Fitting a minibinder to a MobQ family relaxase

This site on a MobQ family relaxase from Alphaproteobacteria mixes greasy side chains, spread over strands, loops and a helix, with charges of both signs. A binder has to cover the first while accommodating the second. Here an 82-residue minibinder is mutated, and each variant is compared with the incumbent, the best design so far. All structures and binding effects below are predictions, and nothing has been measured.

Target sequence: MASFHLAVKTVGRSAGRSATAAAAYRAGVEIADERTGIVHDYTRKQGIEHREIVAPADAPEWARDRSALWNAAEQAETRKNSTVAREYEIALPAELSADERRALTLTFAREISERHGVAVDVAIHAPGRQGDQRNHHAHLLTTTRRIGAEGLGEKSRELDQKTSGEVERWRG

Starting binder: QNFGGYTEEEYLRMMGQTINALKAALKKVFEEGKDKAFAKKLIAFAEEILKELQKVKKESPTKKVKELEKQAKELIKEYKNQ

Structure prediction before any mutation:
């Protein structure tokens, strides 16, 4: 039951959001957004069990620097309504150990990265203090652009879609 | 079933990616001679995914749901016998 919380979210500019803010919050770090001048400081956030960036083998070294990656992703988008990132959220089985949670989550991140040619920013969160939640959650924030030796490239069509037409069903 | 603000297509894609990740994790555990207790937990997770797919199938018996159900069953069968 709790292990089936599987969610997909888009991080787009049209809702006043930024990928730098999203990444800083999930990883519990500070990222200065070069486009806006806003410093997103979540260094006081608790419960971050693990943070790591997975990228294709030919990606440049800076792709694994969270601030560099997400500033590049923001700068690569020129439109106000661009989808800059996509997030996968997975409730991990409660019986997994910390090492097991990391191993499964990194396998998931590698599968996404290899399939779509994108960078994946992983954060594993401990259960919240609210309610009876007992599951750690994995947050996988992906670029919507492929990344290779030359940096960020073309959009990944599958990851760029906000809700592929089904947005209308969510509004009904 | 409302998929928590997602389309059925997006939800099923995530389930497929999860099945693929579980398969890769199980393959690695068995190749590296790792903890059989971890493998059992991964198989149990695959069984929960299968249950969820079967719930979705009752409401929406599409080709995609049936294919994912088959994949989950095959994964469980392959590793439960090891």
């Amino acid at each position: 039951m709790a292990s089936f919380h599987l969610a997909v979210k888009t991080v787009g500019r049209s809702a006043g959001r930024s990928a730098t803010a999203a990444a800083a919050y999930r990883a519990g770090v500070e990222i200065a957004d070069e486009r806006t001048g806003i410093v997103h400081d979540y260094t006081r956030k608790q419960g971050i069990e693990h943070r790591e960036i997975v990228a294709p083998a030919d990606a440049p070294e800076w792709a694994r620097d969270r601030s560099a990656l997400w500033n590049a992703a923001e700068q690569a988008e020129t439109r106000k309504n661009s989808t800059v990132a996509r997030e996968y959220e997975i409730a991990l089985p409660a019986e997994l150990s910390a090492d097991e949670r990391r191993a499964l989550t990194l396998t998931f991140a590698r599968e996404i990265s290899e399939r779509h040619g994108v960078a994946v920013d992983v954060a594993i969160h401990a259960p919240g203090r609210q309610g009876d939640q007992r599951n750690h959650h994995a947050h996988l924030l992906t670029t919507t652009r492929r990344i290779g030796a030359e940096g960020l490239g073309e959009k990944s069509r599958e990851l760029d879609q906000k809700t592929s037409g089904e947005v209308e069903r969510w509004r009904g | 079933q409302n998929f928590g603000g997602y389309t059925e297509e997006e939800y099923l894609r995530m389930m497929g990616q999860t099945i693929n990740a579980l398969k890769a994790a199980l393959k690695k555990v068995f190749e590296e001679g790792k903890d059989k207790a971890f493998a059992k937990k991964l198989i149990a997770f695959a069984e929960e995914i299968l249950k969820e797919l079967q719930k979705v199938k009752k409401e929406s018996p599409t080709k995609k749901v049936k294919e994912l159900e088959k994949q989950a069953k095959e994964l469980i069968k392959e590793y439960k016998n090891q």

Q: What does F3->N/E10->P do, in the binder's opening loop and first helix?

A: Computed binding goes up, and this becomes the incumbent. Position 3 has no steady contact either way, while P10 packs on target T163 as the glutamate did. Binder Y6 stops packing on target A7 and V8, but Y11, R13 and E52 pick up target V167, E158 and R169, respectively. Proline may settle the start of the helix, though the mutations are not separated.

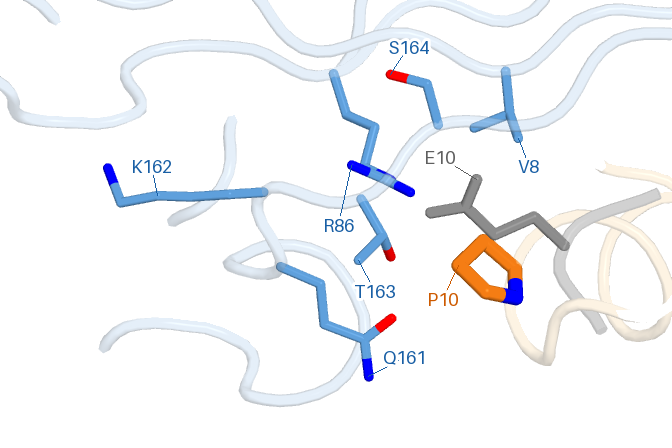
E10->P near target V8, R86 and T163, with the old side chain gray, the new one orange and target residues blue. Throughout, dashed lines are the polar contacts of just the one model drawn; the text follows the consensus of the predictions, so the two can differ.

Q: How does G5->S/K41->L, in the loop and second helix, fare?

A: It is strongly disfavored by the calculation, with no reliable pose. Binder G5 only grazed the target, but K41 packed on target L96, hydrogen-bonded to the E95 backbone and formed a salt bridge with E100. Leucine can make neither polar link, a plausible cause.

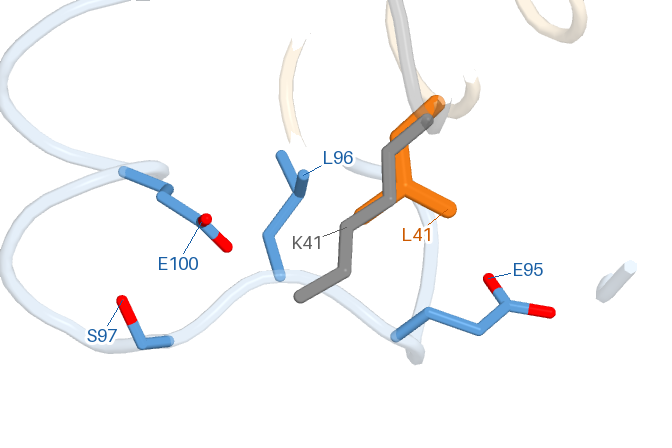
K41->L beside target E95, L96 and E100.

Q: What about the conservative pair R13->K/D35->N?

A: The ranking is essentially unchanged, so the incumbent stays. K13 still packs on target E158 but lacks arginine's hydrogen bonds to that backbone and to Q161. N35 removes a negative charge near target E100. These effects may be small, or may cancel.

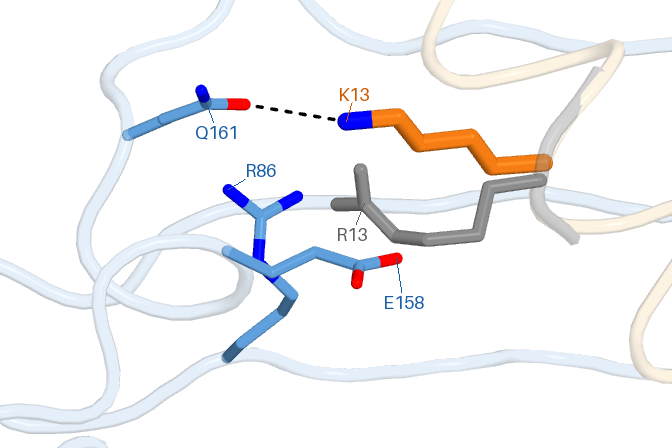
R13->K with target R86, E158 and Q161.

Q: What follows from A24->P/K55->G, one mutation in each helix?

A: A large predicted loss follows, and the binder cannot be placed with confidence. Binder A24 only brushed target T107 and E111, and K55 sat near the like-charged target R169. Both replacements tend to weaken helices, so the trouble may lie in the fold.

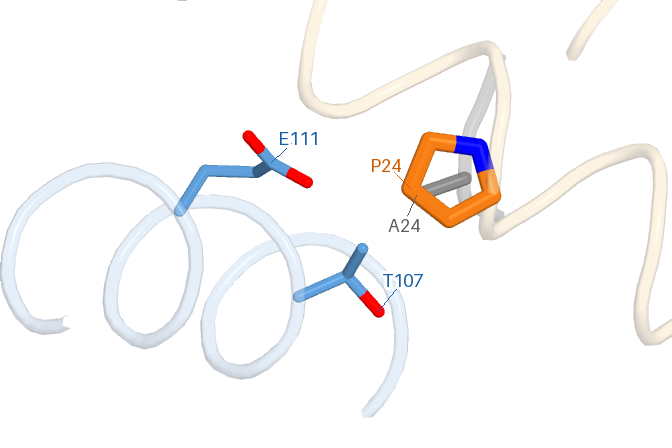
A24->P next to target T107 and E111.

Q: How does Y11->H/F38->P compare?

A: It ranks far worse and docks differently. Binder position 11 moves from target V167 to F4, L6 and W170. Binder F38 covered target L96, E100 and A103, whereas proline makes no steady contact. Losing that ring while straining the second helix probably contributes.

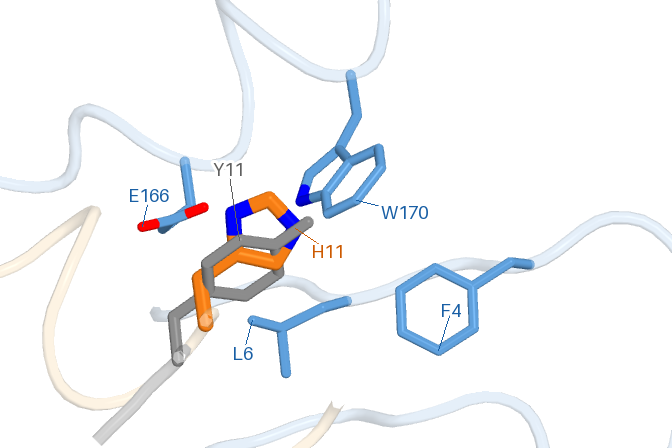
Y11->H with target F4, L6 and W170, the old binder laid onto the new pose.

Q: What happens with L42->I/F45->W in the second helix?

A: Computed binding goes down, and the pose changes. Both original residues packed on target L104. Now I42 meets target E95, while W45 hydrogen-bonds to E95 and spreads over target F4 and A91 through P93. The new shapes may fit less well beside L104.

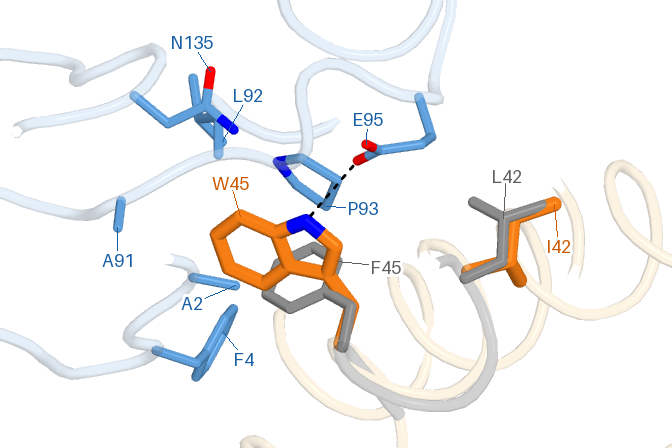
L42->I/F45->W with target F4, P93 and E95, the old binder laid onto the new pose.

Q: And A25->W/E48->L, which makes both helices greasier?

A: The result is a large predicted loss. W25 packs on target A103, L104 and T107 and adds hydrogen bonds, where alanine hardly reached. However, L48 loosens its hold on target F4, binder M14 leaves target A7 and V8, and binder Q17 loses its hydrogen bond to target Y88. The bulky ring may pry other contacts apart.

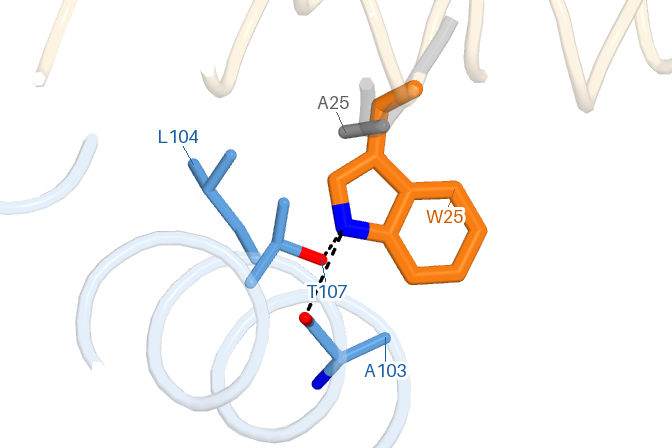
A25->W against target A103, L104 and T107.

Q: What comes of adding acids with G5->D/Q17->E?

A: This variant is favored by the calculation and becomes the incumbent. D5 only skims target V167. Position 17 gives up target Y88, keeps its packing on F108 and hydrogen bond to H116, and gains I112 packing and a salt bridge with R115. That charge pairing is the likelier explanation, although D5 may contribute.

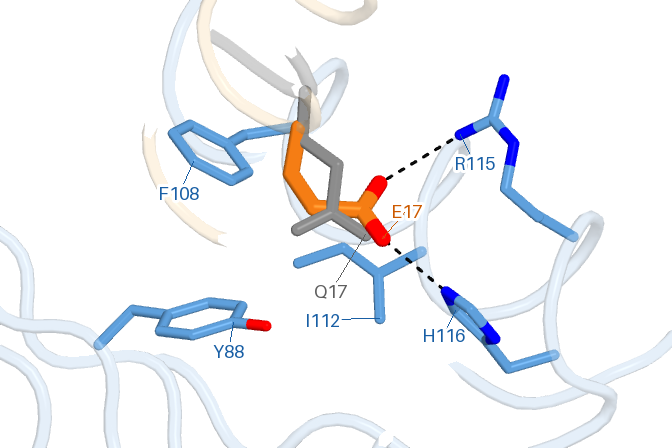
Q17->E among target Y88, F108, I112, R115 and H116.

Q: Where does P10->E/N20->A, in the first helix, rank?

A: It ranks worse. E10 trades proline's packing on target V8 and T163 for a salt bridge with R86, and A20 loses asparagine's contact with target R115. Binder E17 also slips off target F108 and I112. The new ion pair apparently does not repay these losses.

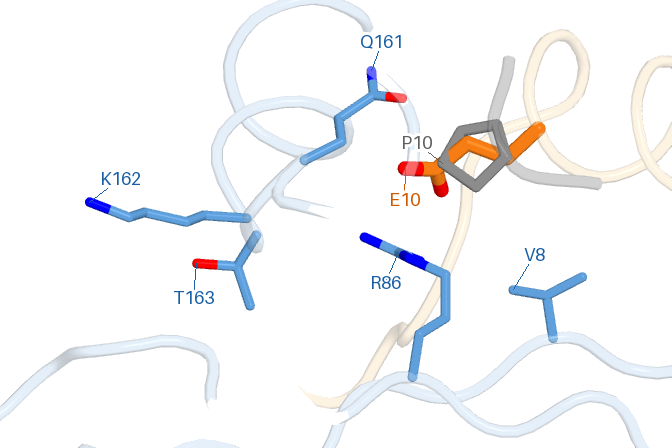
P10->E near target V8, R86 and T163.

Q: What if the pair is P10->E/L26->I?

A: Computed binding falls here too. Binder position 26 has no lasting contact in either form. E10 again reaches target R86, the pose shifts, and binder E17 leaves target F108 and I112. This repetition casts suspicion on the loss of proline.

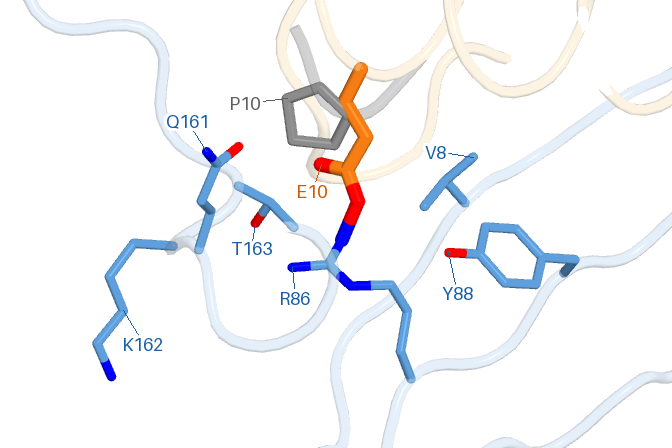
P10->E with target V8, R86, Y88 and T163.

Q: And P10->E/F45->Y?

A: The calculation disfavors it. E10 makes the same exchange in a shifted pose, while Y45 keeps target P93 and L104 but swaps I90 for F4. Every P10->E variant ranks worse, which suggests proline matters, though it is never changed alone.

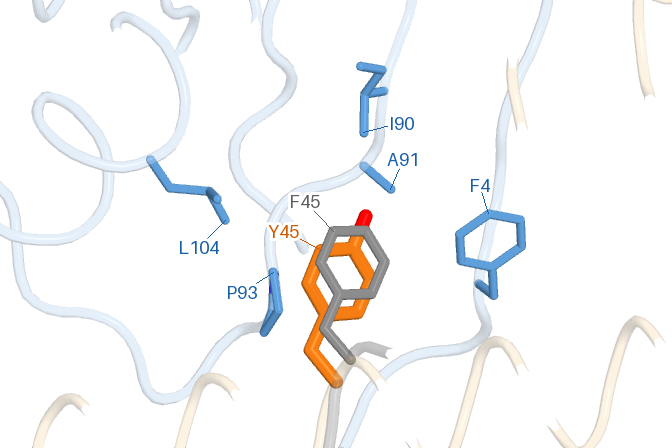
F45->Y among target F4, I90, P93 and L104.

Q: How does L26->I/F45->Y do, with P10 retained?

A: It gives a predicted loss. I26 stays off the interface. Y45 hydrogen-bonds to the backbone of target A91 but again leaves I90, and binder E17 loses target F108 and I112. The added hydroxyl may displace the ring, or isoleucine may disturb the binder itself.

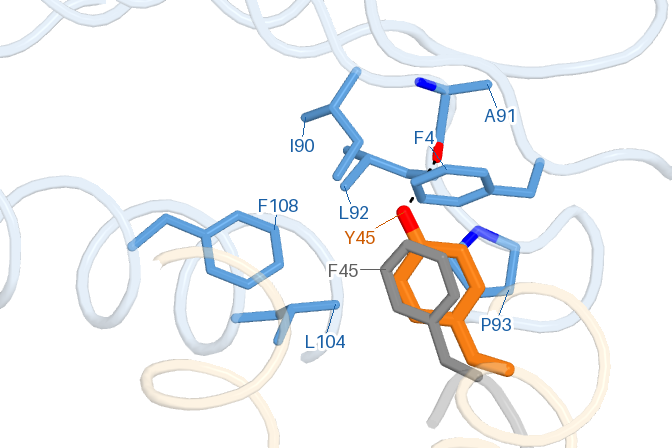
F45->Y with target F4, I90, A91 and L104.

Q: What is the effect of N2->Q/E52->S, in the loop and second helix?

A: Computed binding drops. Position 2 has no steady contact before or after. Binder E52 packed on target F4 and formed a salt bridge with R169. Serine, short and neutral, does neither, which probably explains the drop.

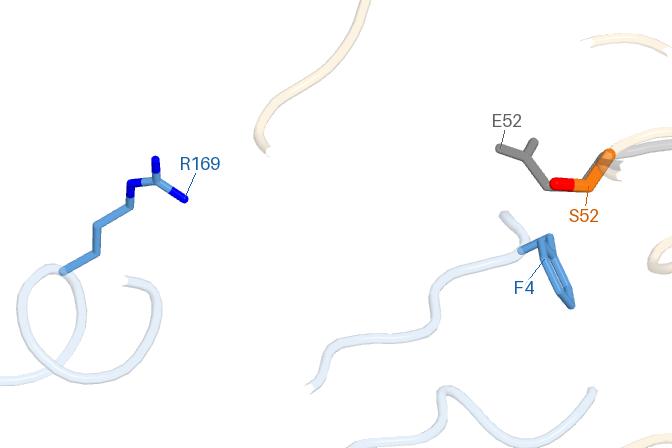
E52->S beside target F4 and R169.

Q: How does A24->P/E48->K turn out?

A: It ranks about level, in a different pose, and is not kept. P24 only grazes target T107 and E111. K48 gives up glutamate's packing on target F4 and salt bridge with R171. The contacts do not explain the tie, but it cautions against blaming P24 alone for the A24->P/K55->G result.

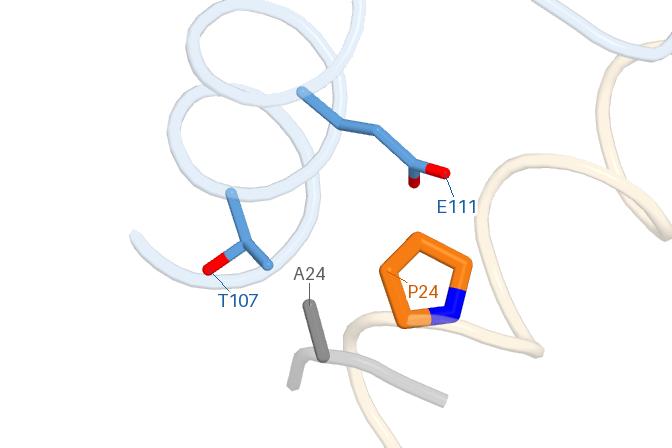
A24->P alongside target T107 and E111.

Q: What does N3->Y/E8->T do in the opening loop?

A: It ranks far worse, with an altered pose. Y3 brushes target L6 and G165, where asparagine had no steady partner, and T8 loses a faint contact with target V167. Such marginal contacts do not account for so large a change.

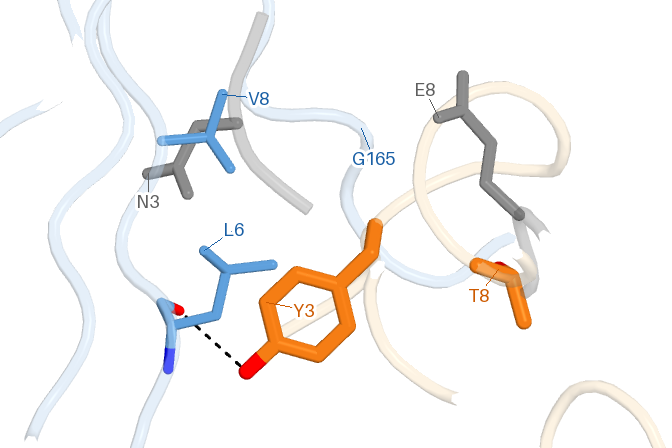
N3->Y/E8->T with target L6, V8 and G165, the old binder laid onto the new pose.

Q: What about Y6->Q/P10->I?

A: Computed binding falls sharply, and the binder sits differently. Position 6 moves from target R169 to E158, and position 10 from target V8 and T163 to Y88. Isoleucine is nonpolar too, so proline's shape or rigidity may be what counts, though Q6 could share the blame.

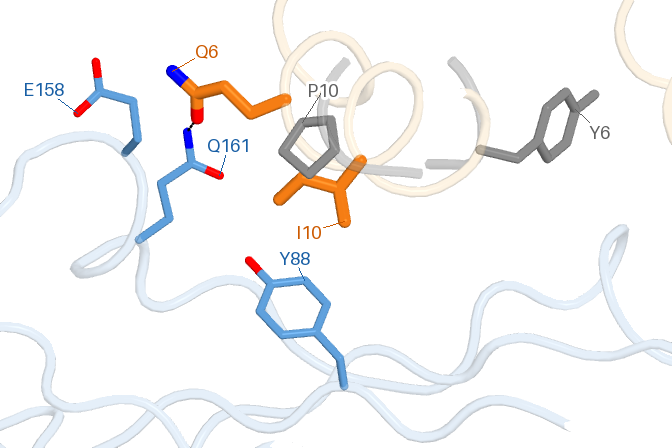
Y6->Q/P10->I with target Y88, E158 and Q161, the old binder laid onto the new pose.

Q: How does N3->F/Y6->M compare?

A: The calculation sees little difference, and the incumbent stays. F3 has no steady contact, and M6 lacks tyrosine's packing on target R169. That packing seems dispensable, and the earlier F3->N/E10->P gain probably owes more to proline.

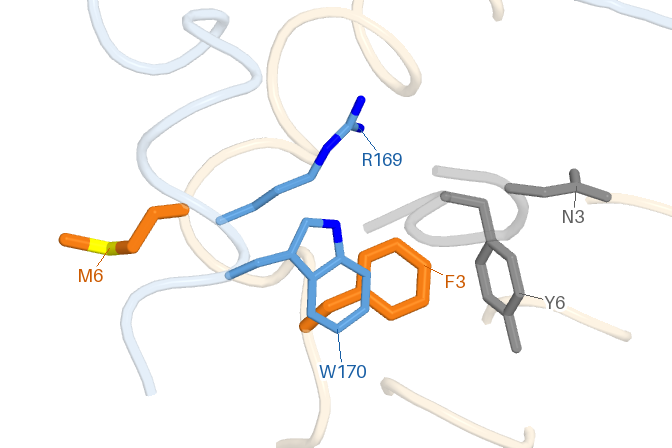
N3->F/Y6->M with target R169 and W170, the old binder laid onto the new pose.

The best design overall carries F3->N/G5->D/E10->P/Q17->E. It ranks far better than the start and has a confidently predicted interface.

Final binder: QNNGDYTEEPYLRMMGETINALKAALKKVFEEGKDKAFAKKLIAFAEEILKELQKVKKESPTKKVKELEKQAKELIKEYKNQ

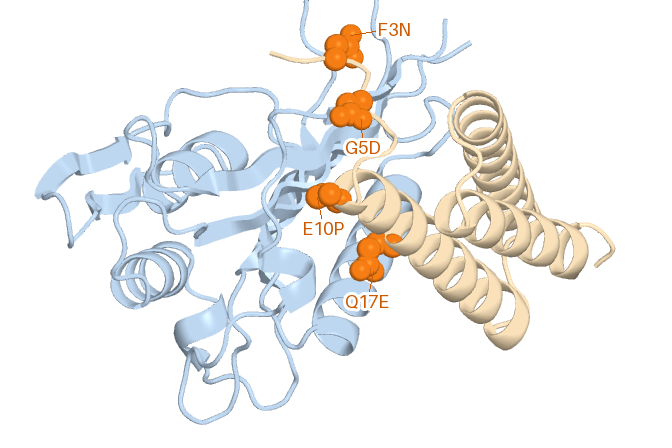
The final complex, with the target pale blue, the binder pale orange and side chains that differ from the start as orange spheres.

The predictions favor a nonpolar center with matched charges around it. On the binder's first helix, that means proline at 10 against target V8 and T163, and glutamate at 17 beside target R115 and H116. Binder M14 covers target L6 through V8 and Y88, while binder T18 and A21 rest on target F108, though these positions were never varied. On the second helix, the favored set is phenylalanine at 38 on target L96, leucine at 42 on target L104, and phenylalanine at 45 among target I90, P93 and L104. Lysine at 41 and glutamate at 52 pair with target E100 and R169.

Since mutations came in pairs, these preferences are inferences. The calculations argue against removing those charge pairs, enlarging binder positions 25 or 45, putting proline at 38, and trading established packing for a new polar contact.